User: The surface this minibinder covers is mostly helical, with hydrophobic side chains set among polar and charged ones. It belongs to a bacterial nuclear transport factor 2 family protein.

Target: MGAAENKQLIRDMFAELSKGNAQAFLGNMADNVRFTIIGTTKFSGTFNGKPELVNKVLTPLTSQLEGGLTITVDNLIAEGDCVVMQGRGKSTTKAGKSYNNTYCQVFRIANGKVQEITEYLDTELVTAAFGK

Starting binder: MSMDELIKFLIREAKSPERRKFAKEALKYYREDKKELKGDPEELKAYEKSLVKYLKIYFPDLM

Predicted complex (target, then binder):
Amino acid sequence: MGAAENKQLIRDMFAELSKGNAQAFLGNMADNVRFTIIGTTKFSGTFNGKPELVNKVLTPLTSQLEGGLTITVDNLIAEGDCVVMQGRGKSTTKAGKSYNNTYCQVFRIANGKVQEITEYLDTELVTAAFGK
Amino acid sequence: MSMDELIKFLIREAKSPERRKFAKEALKYYREDKKELKGDPEELKAYEKSLVKYLKIYFPDLM
């Protein structure tokens, strides 16, 4: 797929996520996707495959949120097989605190599926919201 | 039905070796995470509720 098609794939993924459709978001990832979250927070690390991503990141994160996480996409930049998404999150923890992070996510796409994601974000905010 | 029973059911009924492998890994990770949460029943309940939502994505035909 070319850069324009890759950009559209990512745009569509986040459009579905904004509607609460996590199925579409995960469904566009390869089963062996590599997901890296920068830093040294409790969520940081490299997760290989959907089961690890789900169990070590998505489940513990969303279990601590009231009503889920909304991501607003501010910008998409595509070159070759990579797409960069810049965006803002909006969520509320079960303790009633806001958790509104800022993201830069780098996607690598092959065979019509996301193969790699590297997530850059405000790590201080993660620790403030969820503890160490 | 307990989370262990649910995931074991998914392992048994998975339509492909690939799906069965996914369910086996999910059981492994669930058991690891359950140990970390055993001291907080409400957090464990919330965790399991979230896990069910994600399992439905992978096993729409069985859940």

How do they meet?

Expert: The structures and binding effects are all computed rather than measured, and may be mistaken. Binder helix 2 lies along target K50, P51, E52, N55 and K56, while helix 3 covers target L26, V54, L58, T59 and their neighbors. Each trial is compared with the template, the best design so far.

User: What does Y29->I do in helix 2?

Expert: It ranks about the same, so the template stays. Isoleucine keeps the tyrosine's contacts with target E52, N55 and K56 but misses P51, suggesting that the ring is dispensable.

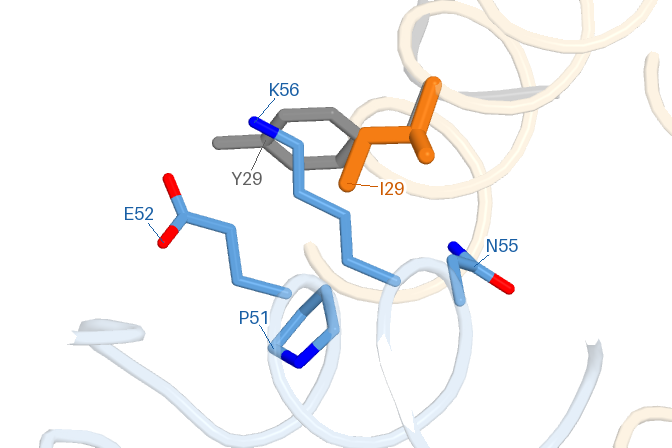
Y29->I beside target P51, E52, N55 and K56, with the old side chain gray, the new one orange and target residues blue. Here and below, any dashes link polar atoms that lie close in one sampled model; the text goes by what most predictions agree on, which may be fewer bonds.

User: And S50->N, in helix 3?

Expert: That ranks lower and is dropped. Serine rests against target T59 and S63 and hydrogen bonds to the S63 backbone. With asparagine, the binder cannot be placed reliably; perhaps the longer side chain fits this close approach poorly.

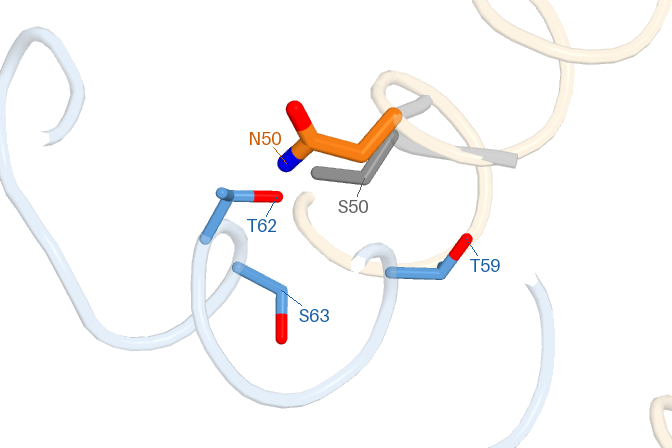
S50->N with target T59, T62 and S63.

User: What about E32->Y in helix 2?

Expert: The ranking holds level, and the edit is not kept. A salt bridge to target K56 disappears, and binder Y29 leaves target P51 and E52, while binder A46 reaches target K94. These changes may offset each other.

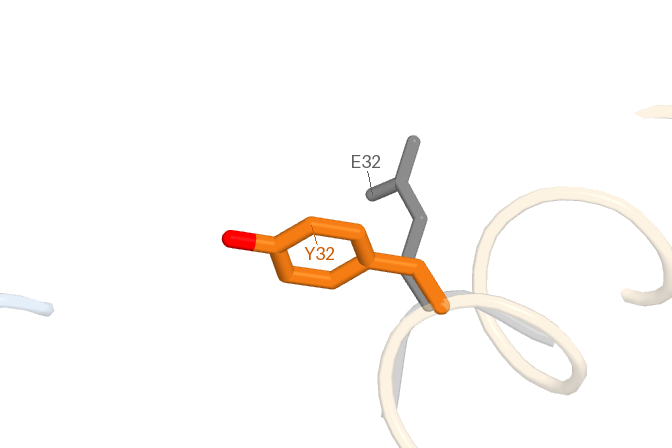
E32->Y, with the old binder laid onto the new pose.

User: How does F22->Y/Y29->I fare?

Expert: The calculation disfavors this helix 2 pair, so it is discarded. Both original rings touch target P51, whereas the variant has no dependable pose. Since Y29->I alone is neutral, the added hydroxyl at binder position 22 is the likelier cause, alone or in combination.

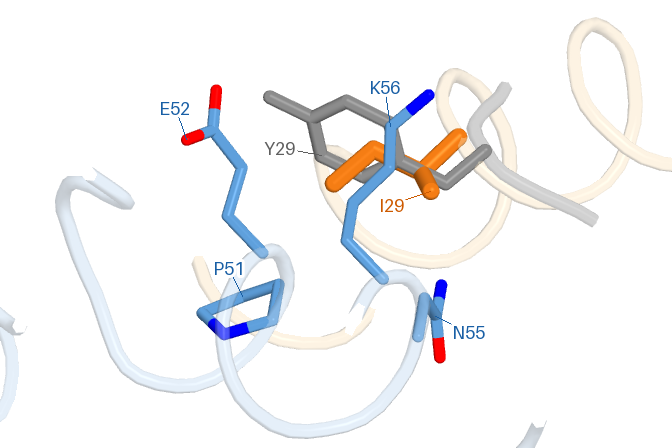
Y29->I near target P51, E52, N55 and K56.

User: What happens with L51->Q in helix 3?

Expert: It ranks higher and becomes the template. Leucine only grazes target V54, N55 and T59, but glutamine settles against T59. Binder A46 also gains target K94, while binder Y29 loses target P51. An amide plausibly suits the polar neighbors better than a hydrocarbon does.

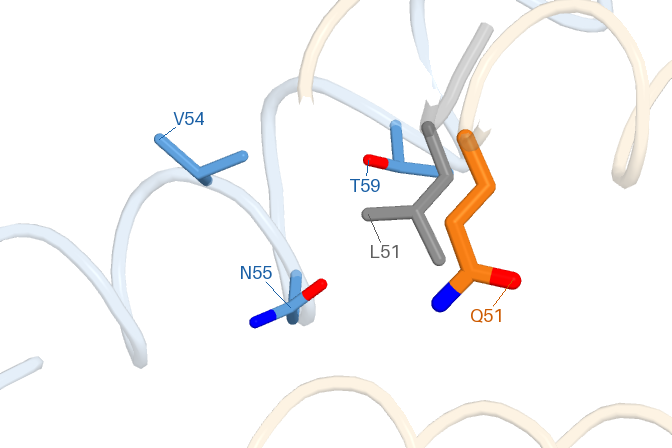
L51->Q with target V54, N55 and T59.

User: And F22->M?

Expert: It ranks far lower, so phenylalanine stays. The ring lies on target P51 and V54, and methionine leaves the binder's placement uncertain. A flexible chain may be a poor substitute for that flat, rigid face.

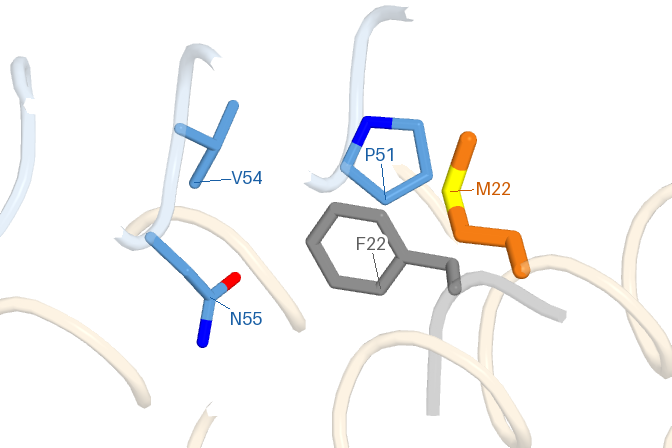
F22->M beside target P51, V54 and N55.

User: What does Y54->E do in helix 3?

Expert: It is strongly disfavored and set aside. The binder's tyrosine covers target L26, V54, L58 and T59; with glutamate, no trustworthy pose emerges. Burying a charge on this largely hydrophobic patch would probably cost hydration with little in return.

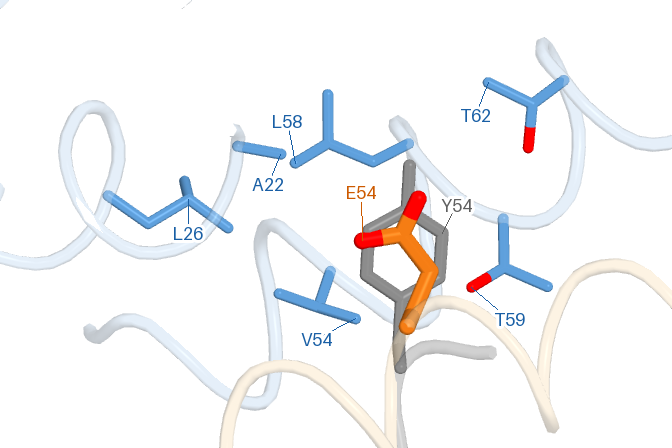
Y54->E among target A22, L26, V54, L58, T59 and T62.

User: How about M63->Q, at the binder's C-terminus?

Expert: This ranks far lower and is dropped. The loop methionine has no consistent contact with the target, yet the variant cannot be positioned with confidence. The contacts do not explain this.

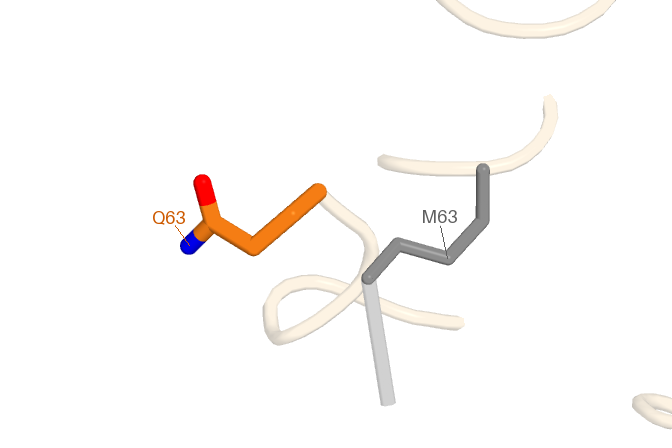
M63->Q, with the variant laid onto the earlier design's pose.

User: And Y54->F?

Expert: The calculation favors it, and it joins L51->Q in the template. Phenylalanine retains target L26, V54, L58 and T59 and adds T62. Removing the hydroxyl likely lets the ring sit more comfortably on the hydrophobic patch.

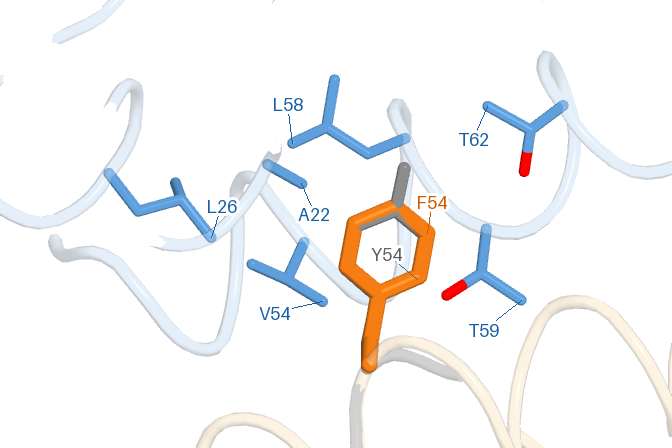
Y54->F among target A22, L26, V54, L58, T59 and T62.

User: What does F22->Y do by itself?

Expert: It ranks far lower and is not kept. Tyrosine holds target P51 but loses V54. In helix 2, binder Y29 gains target P51, and binder E32 and D33 form salt bridges with target K56. In helix 3, however, binder A46 loses target K94, and binder S50 and Q51 lose a hydrogen bond and packing, respectively, with target T59. The hydroxyl may shift the binder at the expense of helix 3.

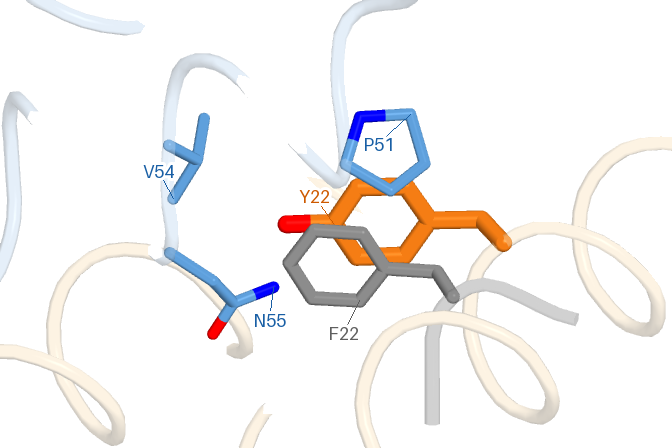
F22->Y beside target P51, V54 and N55.

User: What about E25->K/F54->L?

Expert: The pair is heavily disfavored, leaving the template unchanged. Binder E25 touches target P51 from helix 2, and binder F54 covers the hydrophobic patch; the variant has no reliable placement. Either the charge reversal or the smaller hydrophobic side chain could be responsible.

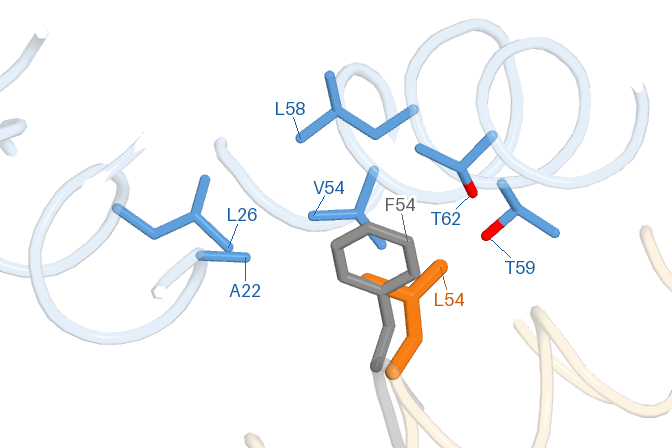
F54->L with target A22, L26, V54, L58, T59 and T62, the variant laid onto the earlier design's pose.

User: And Y58->F in helix 3?

Expert: It ranks about level and is not adopted. Tyrosine merely brushes target K50, whereas phenylalanine lies against L26, K50 and V54. Added contact alone does not guarantee stronger predicted binding.

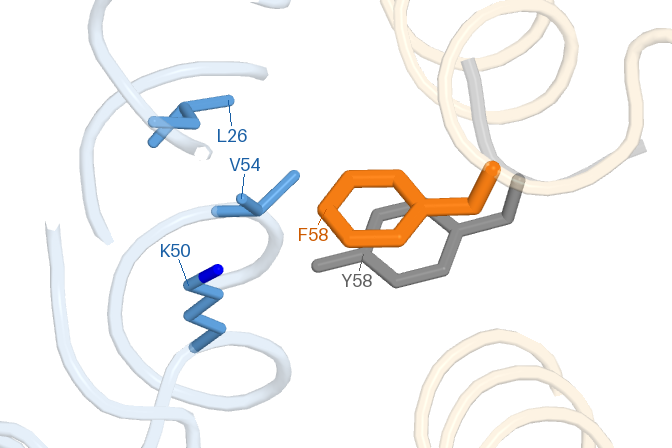
Y58->F with target L26, K50 and V54.

User: How does D33->M/Y58->F do?

Expert: It ranks higher, and both edits enter the template. Binder F58 meets target K50 and V54. In helix 2, D33 only skims target N55, and methionine makes no lasting contact. Since Y58->F alone is neutral, D33->M appears to matter, alone or with its partner. Removing a charge or stabilizing the helix might help, but the contacts do not settle it.

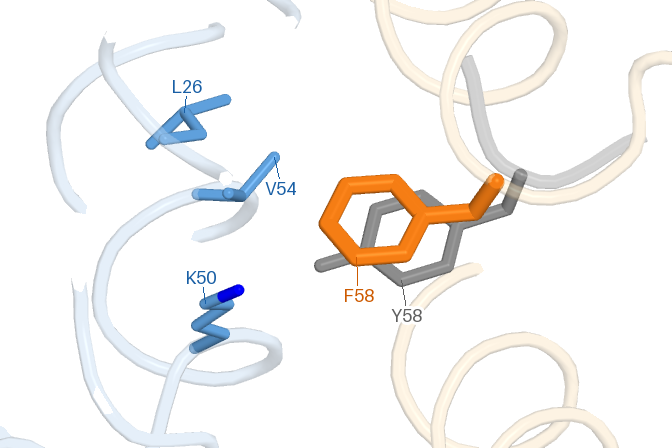
Y58->F beside target L26, K50 and V54.

User: What about Y47->S in helix 3?

Expert: It ranks far lower, so tyrosine remains. The ring lies across target T59 and P60, while serine scarcely reaches T59 and S63. Binder Y29 also trades target K56 for T59. Serine seems too small to cover this stretch.

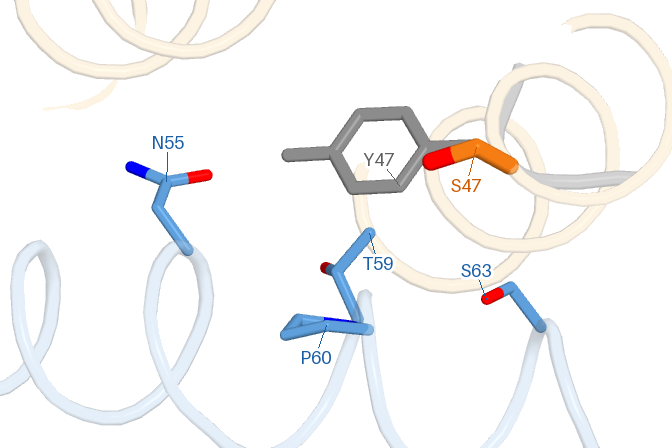
Y47->S near target N55, T59, P60 and S63.

User: And F22->Y/A46->S?

Expert: The ranking is essentially unchanged, and neither edit is kept. Tyrosine preserves contact with target P51 and V54 and adds N55, including a hydrogen bond from its own backbone. In helix 3, serine keeps alanine's contact with target K94 and hydrogen bonds to the S63 backbone. Binder I57 gains target L26, but binder Y47 loses target P60, and binder S50 swaps its hydrogen bond to target T62 for packing. Tolerance of tyrosine here could reflect A46->S or the newer template.

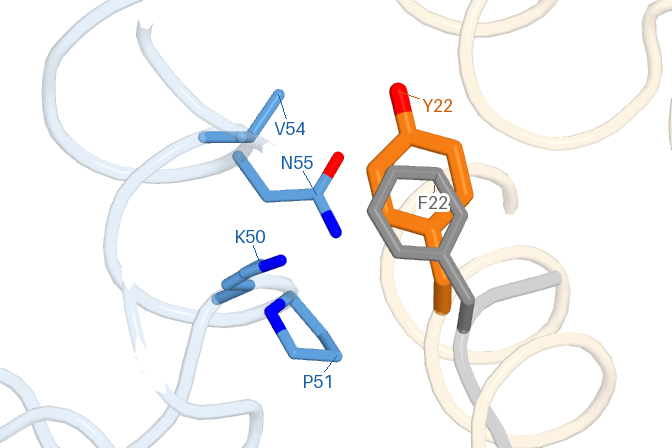
F22->Y with target K50, P51, V54 and N55.

User: What comes of A46->H/F58->T?

Expert: This trial ranks lower and is discarded. Histidine touches target S63 and K94 as alanine does, but threonine gives up the ring's contacts with target K50 and V54. That loss is a plausible cause, though neither edit is tested alone.

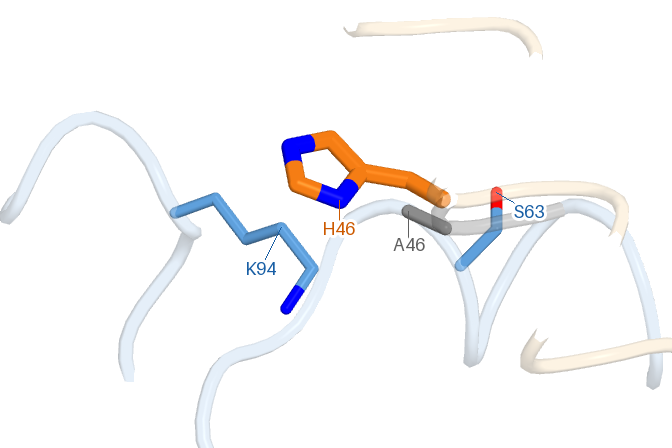
A46->H beside target S63 and K94.

User: What does Y29->I do on the current template?

Expert: Here it is favored and carried forward. Tyrosine touches target N55 and K56, and isoleucine adds E52. Binder F22 gains target K50, while binder F54 and I57 lose target L26 and A22, respectively. The same edit is neutral on the starting design, so its value apparently depends on the intervening edits.

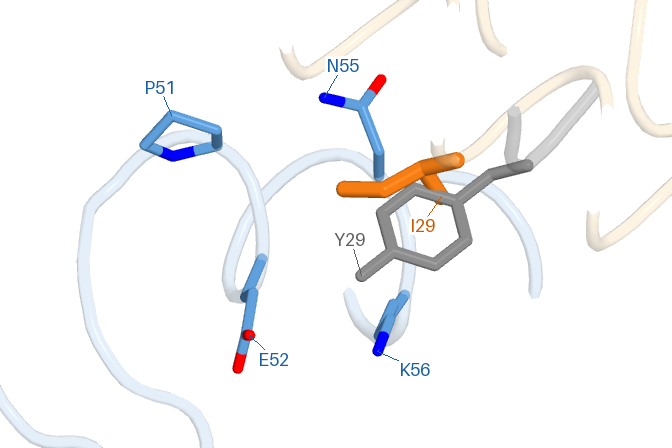
Y29->I with target P51, E52, N55 and K56.

User: And F22->W?

Expert: The calculation strongly disfavors it, and it is dropped. Tryptophan keeps target P51 and V54 but loses K50, and binder F54 exchanges target T62 for L26. The larger ring may disturb how both helices sit.

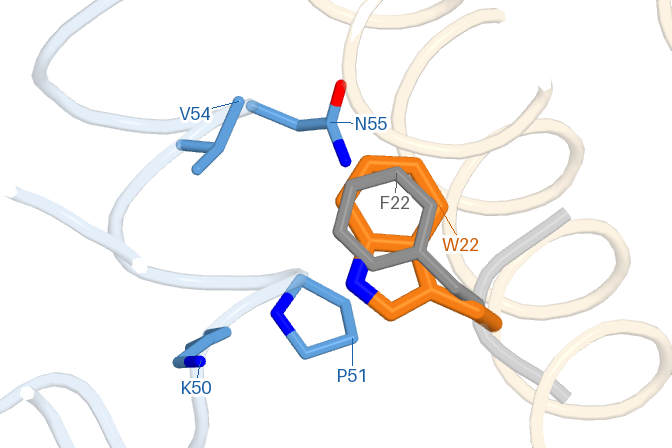
F22->W near target K50, P51, V54 and N55.

User: How about A26->S in helix 2?

Expert: It ranks higher and enters the template. Alanine hardly reaches target N55, whereas serine hydrogen bonds to it, probably supplying a polar partner with little added bulk. Binder S50 also switches a hydrogen bond from the backbone of target T59 to that of S63.

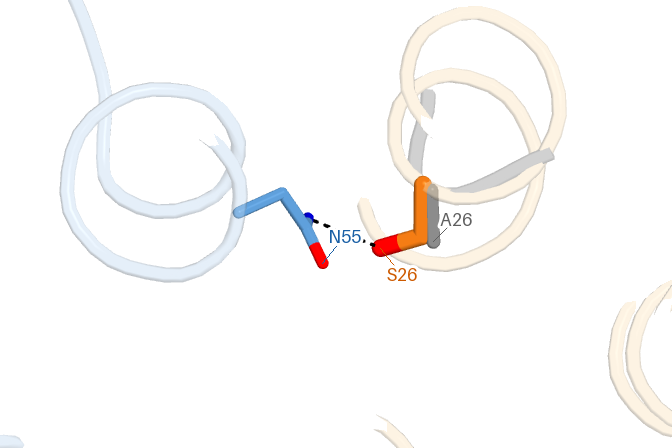
A26->S beside target N55.

User: Which design is best overall?

Expert: The one carrying A26->S/Y29->I/D33->M/L51->Q/Y54->F/Y58->F. It ranks far higher than the start, and its interface is predicted with confidence.

Final binder: MSMDELIKFLIREAKSPERRKFAKESLKIYREMKKELKGDPEELKAYEKSQVKFLKIFFPDLM

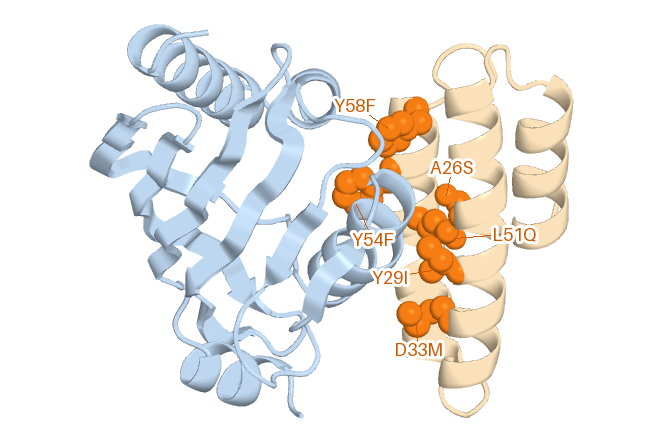
The final complex, with the target pale blue, the binder pale orange and side chains that differ from the start as orange spheres.

User: What does this target want from a binder?

Expert: The predictions favor aromatic rings on its hydrophobic surface. Binder F22 covers target K50, P51 and V54; binder F54 covers target V54, L58, T59 and T62; and binder Y47 spans target T59 and P60. Binder F58 extends the cover to target L26, though it is favored only together with D33->M.

Around those rings, they favor polar partners: binder S26 and Q51 hydrogen bond to target N55, and the small binder S50 to target T62 and the S63 backbone. Isoleucine at binder position 29 suits target E52, N55 and K56 once other edits are in place.

On the binder, they argue against methionine or tryptophan at 22, where tyrosine is at best tolerated, and against glutamate at 54, serine at 47 and asparagine at 50. Glutamine at 63 is also disfavored, so even a position without steady target contact is not automatically free to change.